The site on the flagellar secretion chaperone FliS posed a mixed chemical problem: a binder had to cover nonpolar helical surfaces while accommodating the charged side chains around them. The starting minibinder, 87 residues long, met it mainly through helices 1, 3 and 4. All structures were modeled, and every effect on binding is a prediction drawn from them.

Target sequence: MNGLQAYQRVNTQTSITDADPHKLIQLLYNGALERINMAKARMQANDIEGKGRLITKAIEIIGGLRSFLDFEKGGDLAERLESLYDYMERTLFEANVKNDPEKLDEVANLLRSVKEGWDGIRDEATQQPNQSAG

Starting binder sequence: DDDDDDDKKEFKRLIKIARALLKLFKVVDKELYEEFEKAFKKADGEDGIRKFIKKAADYIDAITSGNEEKLRKLAKLLEEWDKEDKK

Backbone model:
Amino acid sequence: MNGLQAYQRVNTQTSITDADPHKLIQLLYNGALERINMAKARMQANDIEGKGRLITKAIEIIGGLRSFLDFEKGGDLAERLESLYDYMERTLFEANVKNDPEKLDEVANLLRSVKEGWDGIRDEATQQPNQSAG
Amino acid sequence: DDDDDDDKKEFKRLIKIARALLKLFKVVDKELYEEFEKAFKKADGEDGIRKFIKKAADYIDAITSGNEEKLRKLAKLLEEWDKEDKK
């Protein structure tokens, strides 16, 4: 059970235990974004309790992403990304308190922009650089 | 002819990736965005865009060496939340 088996487990989504950090971060971005979108729907449906629960989960995901940052290796990028995550958390908290769907949209747009760049890195990384067959 | 069409498709794919990376830099730091935007505009052809993407990816990858265990625990928690939230 070596590289092939681990690769298959990652591809089948049953492989959180074997997923690399890029994949884990992709999943977390997507999970936070999904919770924000679901919370907006709950807010529009006047489901205050459901909206609050989903926003709280999104904040927890972003807090986890922030705690992953390696400031020694990441330097200025890690510091700036931490500031962006902090802004997202505070804006989500405010959206929850004020029941403000525009603040949810703001965070979702920021998160989508970051996620799209992150996804692009993985697409390039999975490219097969040395194919002898065309 | 046919080679030109395939080259255009690959080039368009690479441009989309490069623009997504620029968009990430823009939301993270305007000075970083401006630096990488200059590099993107100077990139020549498919090879130039591939070099741009690699430099941008290497810069971003510097922040992925953090505590993998915390990420994995949170991802497992997210799986449990999906069962509750997406039923």

Each step mutated the running best, initially the starting design, and only improvements were carried forward.

Step 1 combined p.Leu71Arg and p.Glu79Gln in helix 4. Leu71 had rested against target Leu24, Ile25 and Phe68, and Glu79 against target Ile16. The variant was a poorer predicted binder. Gln79 kept its contact, while Arg71 hydrogen-bonded to the backbone of target Ala19 but left Ile25. Placing charge in this nonpolar patch may have cost more than the bond repaid.

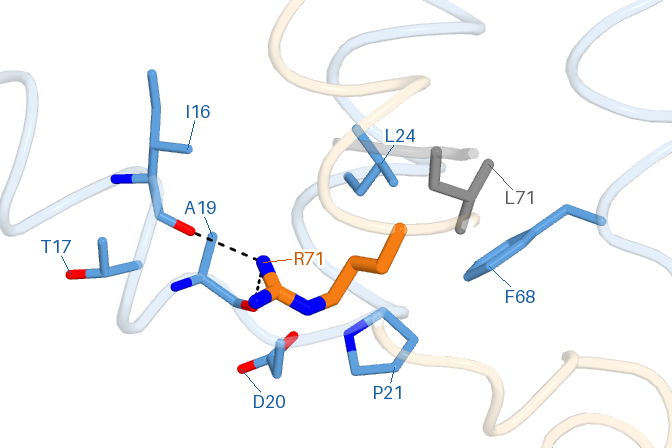
Mutation p.Leu71Arg near target Ala19, Pro21, Leu24 and Phe68, with the old side chain gray, the new one orange and target residues blue. Dashes in these pictures mark polar contacts in a single prediction; the description keeps to bonds found in a majority of the models.

Step 2, p.Trp81Glu, replaced a helix 4 ring that lay against target Lys57, Glu60 and Ile61. It was predicted to be strongly deleterious, and the complex could not be modeled reliably. Glutamate probably covered too little surface and brought like charge near target Glu60.

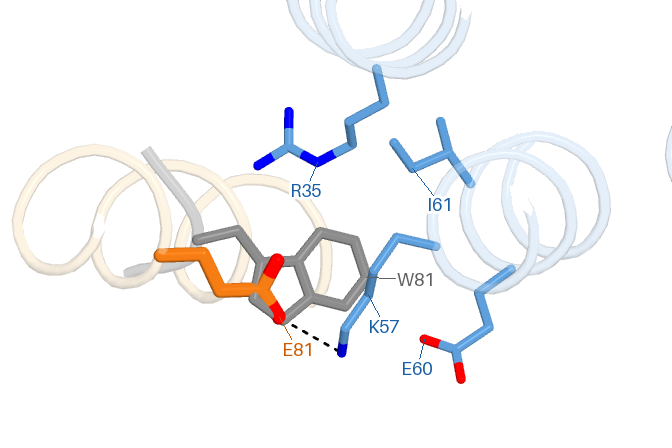
Mutation p.Trp81Glu with target Lys57, Glu60 and Ile61.

Step 3 paired p.Glu68Ser with p.Asp85Gln, both in helix 4. Glu68 had touched target Pro21, while Asp85 formed salt bridges with target Arg35, Arg53 and Lys57 and contacted Met38 and Leu54. The result was a far poorer predicted binder, with no dependable placement. Removing a negative charge from this basic cluster was a plausible cause, though not isolated.

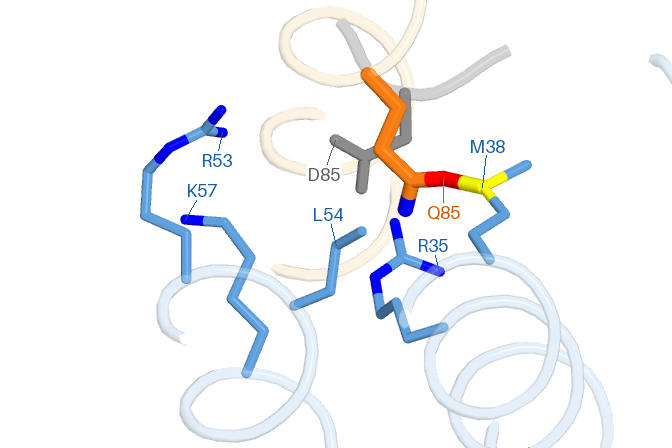
Mutation p.Asp85Gln with target Arg35, Arg53 and Lys57.

In step 4, p.Asp85Asn altered the same salt-bridging residue, alongside p.Leu32Met in helix 2, where leucine had grazed target Leu77. The pair was predicted to be strongly deleterious and left the binding mode uncertain. Asparagine nearly matches aspartate in shape, again suggesting that charge mattered.

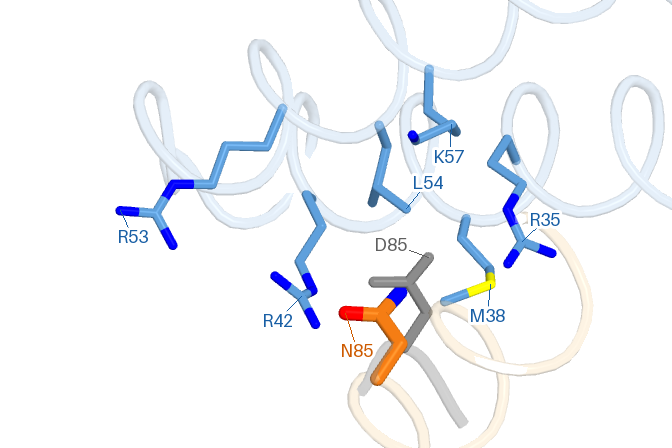
Mutation p.Asp85Asn with target Arg35, Arg42, Arg53 and Lys57.

Step 5 joined p.Asp85Ile, at that basic cluster, to p.Arg72Thr in helix 4. Arg72 had hydrogen-bonded to the backbone of target Ile16, Thr17 and Ala19. This was a much poorer predicted binder, without a credible docked structure. Threonine lacks arginine's reach and isoleucine cannot form salt bridges, so either could have been responsible.

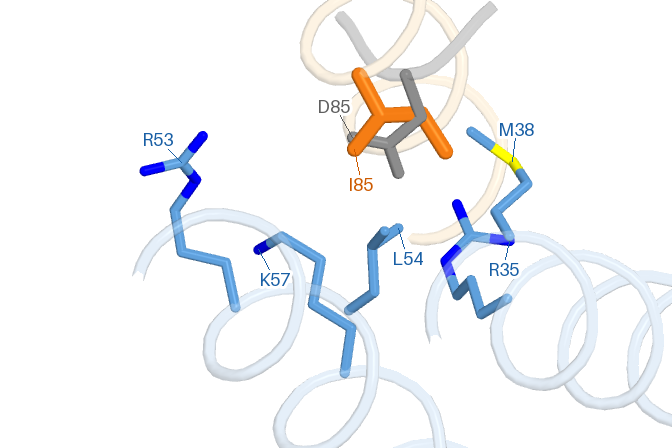
Mutation p.Asp85Ile with target Arg35, Met38, Leu54 and Lys57.

Step 6 introduced p.Asp82Leu in helix 4, where aspartate had paired with target Arg35 while sitting close to the like-charged target Glu34. The mutation was predicted to be strongly deleterious, and no reliable arrangement emerged. The salt bridge apparently outweighed any relief from repulsion.

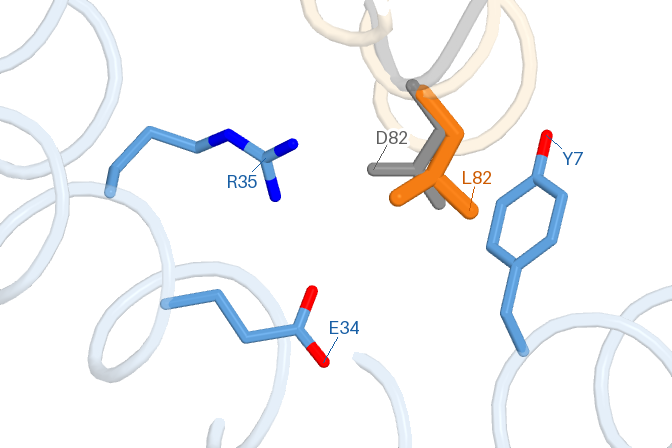
Mutation p.Asp82Leu with target Glu34 and Arg35.

Step 7 combined p.Gly66Arg, at a loop residue that brushed target Phe68 and Asp70, with p.Leu78Phe, at a helix 4 residue seated against target Leu28 and Gly31. The variant was a far poorer predicted binder and could not be placed with confidence. The ring may have crowded the target helix, although arginine could also have disturbed the loop.

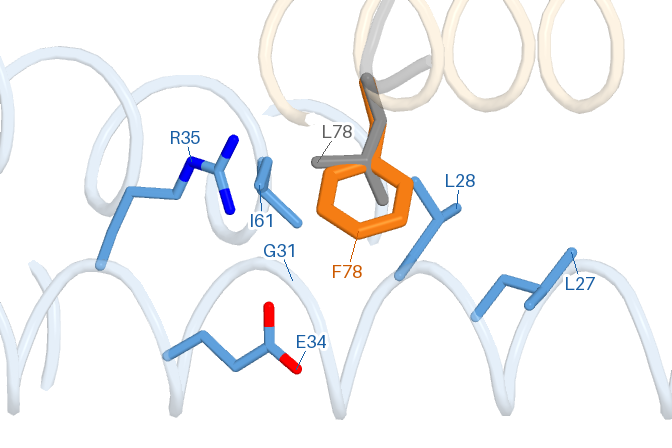
Mutation p.Leu78Phe with target Leu28, Gly31 and Ile61.

Step 8 changed the same lightly contacting glycine through p.Gly66Ser and added p.Tyr59Glu in helix 3, where tyrosine had leaned on target Leu77. Together they were predicted to be neutral. Glu59 only skimmed Leu77, Ser66 grazed target Asp70, and binder Arg13 gained a salt bridge to target Asp123. Neither original side chain seemed essential.

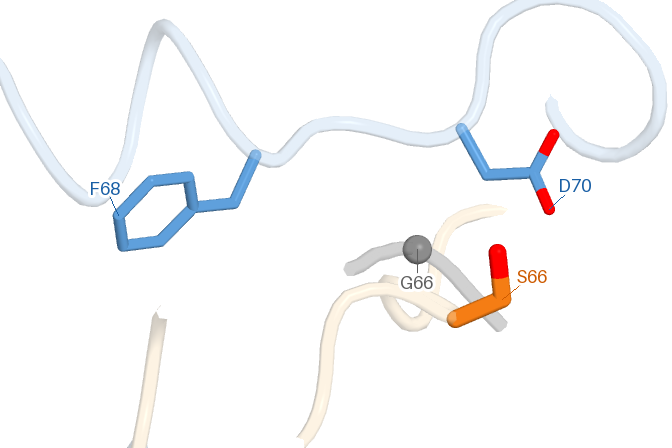
Mutation p.Gly66Ser with target Phe68 and Asp70.

Step 9, p.Leu21Tyr, altered a helix 1 residue in contact with target Gly117 and Ile121. It gave a better predicted binder, which became the running best. Tyr21 kept only Ile121, but binder Ala20, Leu24 and Val27 gained contacts with target Ile121, Trp118 and Val114, respectively, while some at the edge were lost. The larger ring may have reseated helix 1 on nonpolar surface.

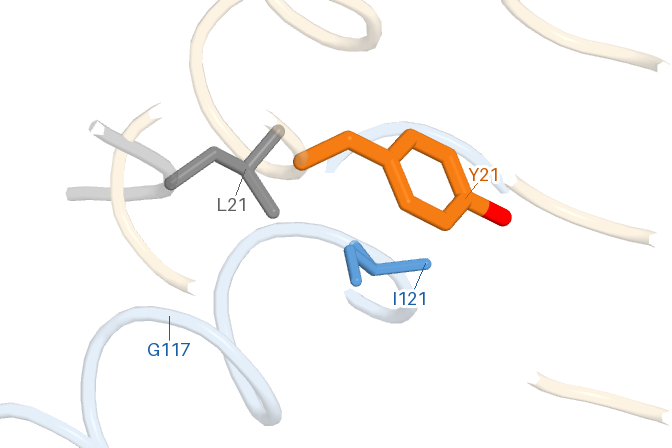
Mutation p.Leu21Tyr with target Gly117 and Ile121.

Step 10 brought p.Glu10Ala and p.Val28Met into helix 1. Glu10 had no persistent target contact, whereas Val28 nestled against target Arg80 and Leu81. The pair was predicted to be deleterious. Ala10 stayed clear of the target, and Met28 gave up the valine's contacts, merely brushing target Leu77. A compact side chain probably fitted better here.

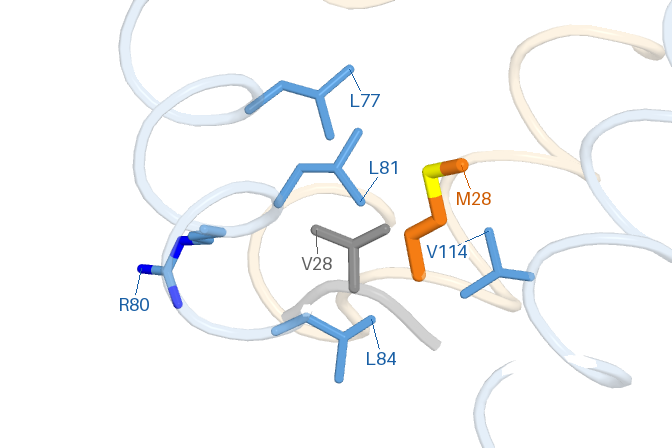
Mutation p.Val28Met with target Leu77, Arg80 and Leu81.

Step 11 paired p.Ile60Val in helix 3 with p.Lys86Glu in helix 4. Ile60 had touched target Leu77 and Trp118, and Lys86 had formed a salt bridge with target Glu34. The combination was predicted to be neutral. Val60 preserved the nonpolar contacts and Glu86 disengaged, suggesting that this terminal salt bridge was dispensable.

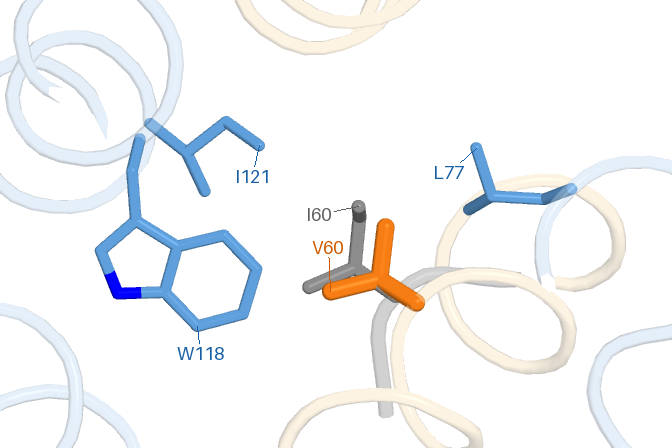
Mutation p.Ile60Val with target Leu77, Trp118 and Ile121.

In step 12, p.Ala62Tyr enlarged a helix 3 residue lying against target Lys73. The variant was a poorer predicted binder. Tyr62 retained that contact, but binder Ser65 lost its hydrogen bond to the same lysine. The ring may have disturbed the target loop, although the contacts offered no firm explanation.

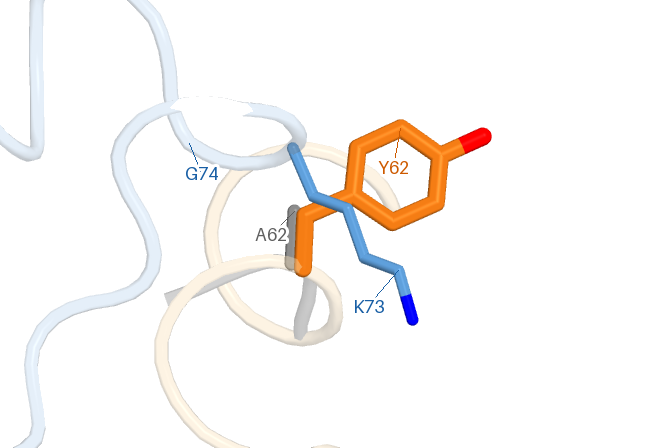
Mutation p.Ala62Tyr with target Lys73 and Gly74.

Step 13 combined p.Lys54Arg in helix 3 and p.Lys83Leu in helix 4; neither lysine had consistently touched the target. The pair was predicted to be beneficial and entered the running best. Neither new residue engaged the target, and the Ser65 bond to target Lys73 was lost here too. The contacts did not explain the gain.

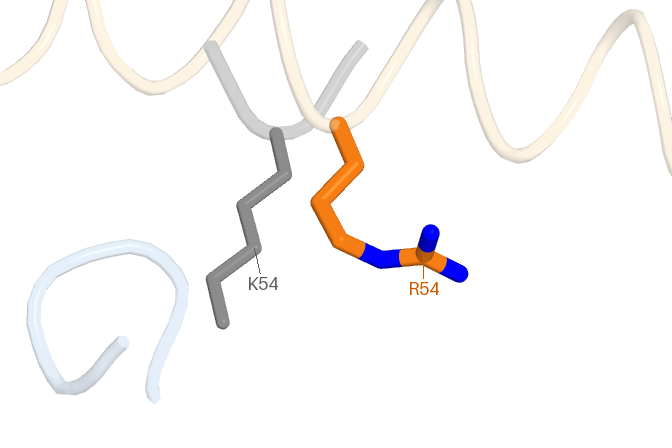
Mutation p.Lys54Arg, with no target residue close enough to be drawn.

Step 14 coupled p.Lys9His, at a helix 1 position without steady contacts, to p.Trp81Tyr, at the ring covering target Lys57, Glu60 and Ile61. This was a far poorer predicted binder. His9 remained unengaged; Tyr81 kept Lys57 and hydrogen-bonded to target Glu60 and Arg35, but lost Ile61. As with glutamate, the missing indole surface was the likely cost.

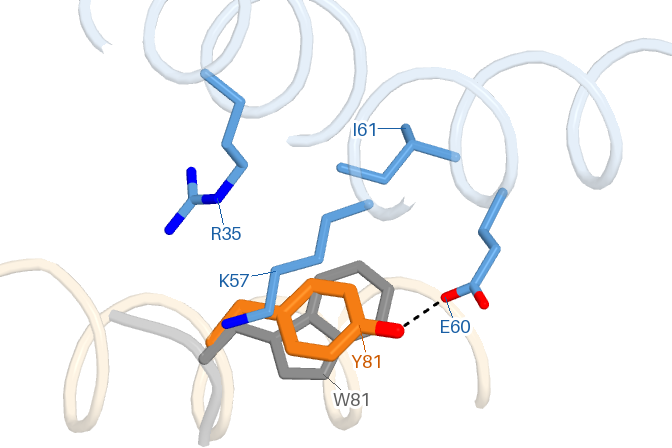
Mutation p.Trp81Tyr with target Arg35, Lys57, Glu60 and Ile61.

Step 15 introduced p.Leu24Phe in helix 1 and p.Ala57Gly in helix 3. Binder Leu24 had contacted target Val114, Gly117 and Trp118, while Ala57 by then had no stable partner. The mutations were predicted to be beneficial and were carried forward. Phe24 kept those contacts and added target Ile121; Gly57 made none. Fuller coverage of the surface beside target Gly117 plausibly helped, though the mutations were not tested separately.

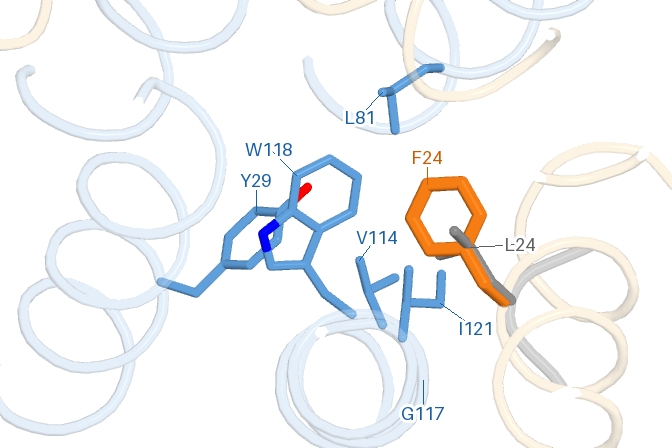
Mutation p.Leu24Phe with target Val114, Gly117, Trp118 and Ile121.

Step 16, p.Lys73Arg, changed a binder helix 4 residue with no lasting target contact. It was predicted to be neutral. Arginine likewise stayed unengaged, as suited a charge-preserving exchange outside the interface.

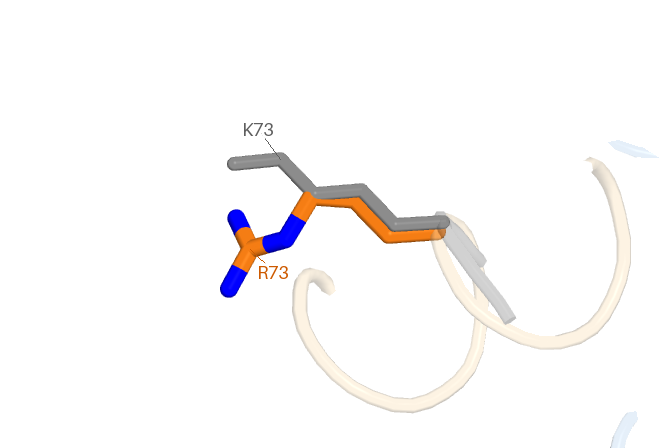
Mutation p.Lys73Arg, with no target residue near enough to be drawn.

The best design overall carried p.Leu21Tyr, p.Leu24Phe, p.Lys54Arg, p.Ala57Gly and p.Lys83Leu. It was a far better predicted binder than the starting design, with a confidently modeled interface.

Final binder sequence: DDDDDDDKKEFKRLIKIARAYLKFFKVVDKELYEEFEKAFKKADGEDGIRKFIRKAGDYIDAITSGNEEKLRKLAKLLEEWDLEDKK

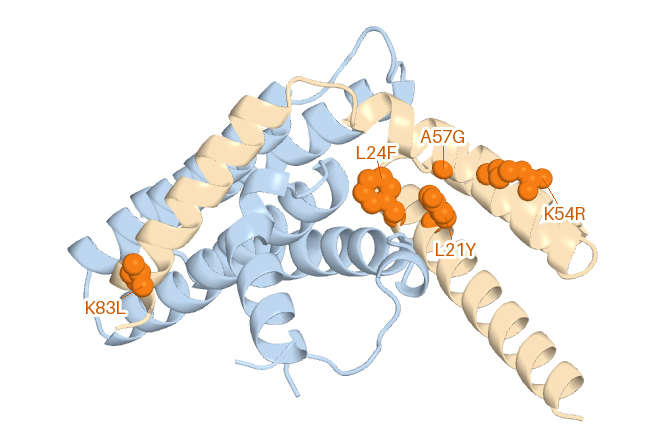
The final complex, with the target pale blue, the binder pale orange and side chains that differ from the start as orange spheres.

On helix 1, the predictions favored aromatic residues at binder positions 21 and 24, over the target's Val114 to Ile121 surface, and a compact valine at 28. Helix 3 accepted isoleucine or valine at 60 and favored alanine over tyrosine at 62.

On helix 4, they favored binder Trp81 against target Ile61 and Asp82 paired with target Arg35. Evidence from paired mutations also supported binder Asp85 facing target Arg35 and Lys57, leucines at 71 and 78 on the nonpolar patch, and Arg72 reaching the target backbone. The changes to avoid, according to these models, were neutralizing either aspartate, shrinking the tryptophan, adding bulk at 78, and trading nonpolar contact for new hydrogen bonds.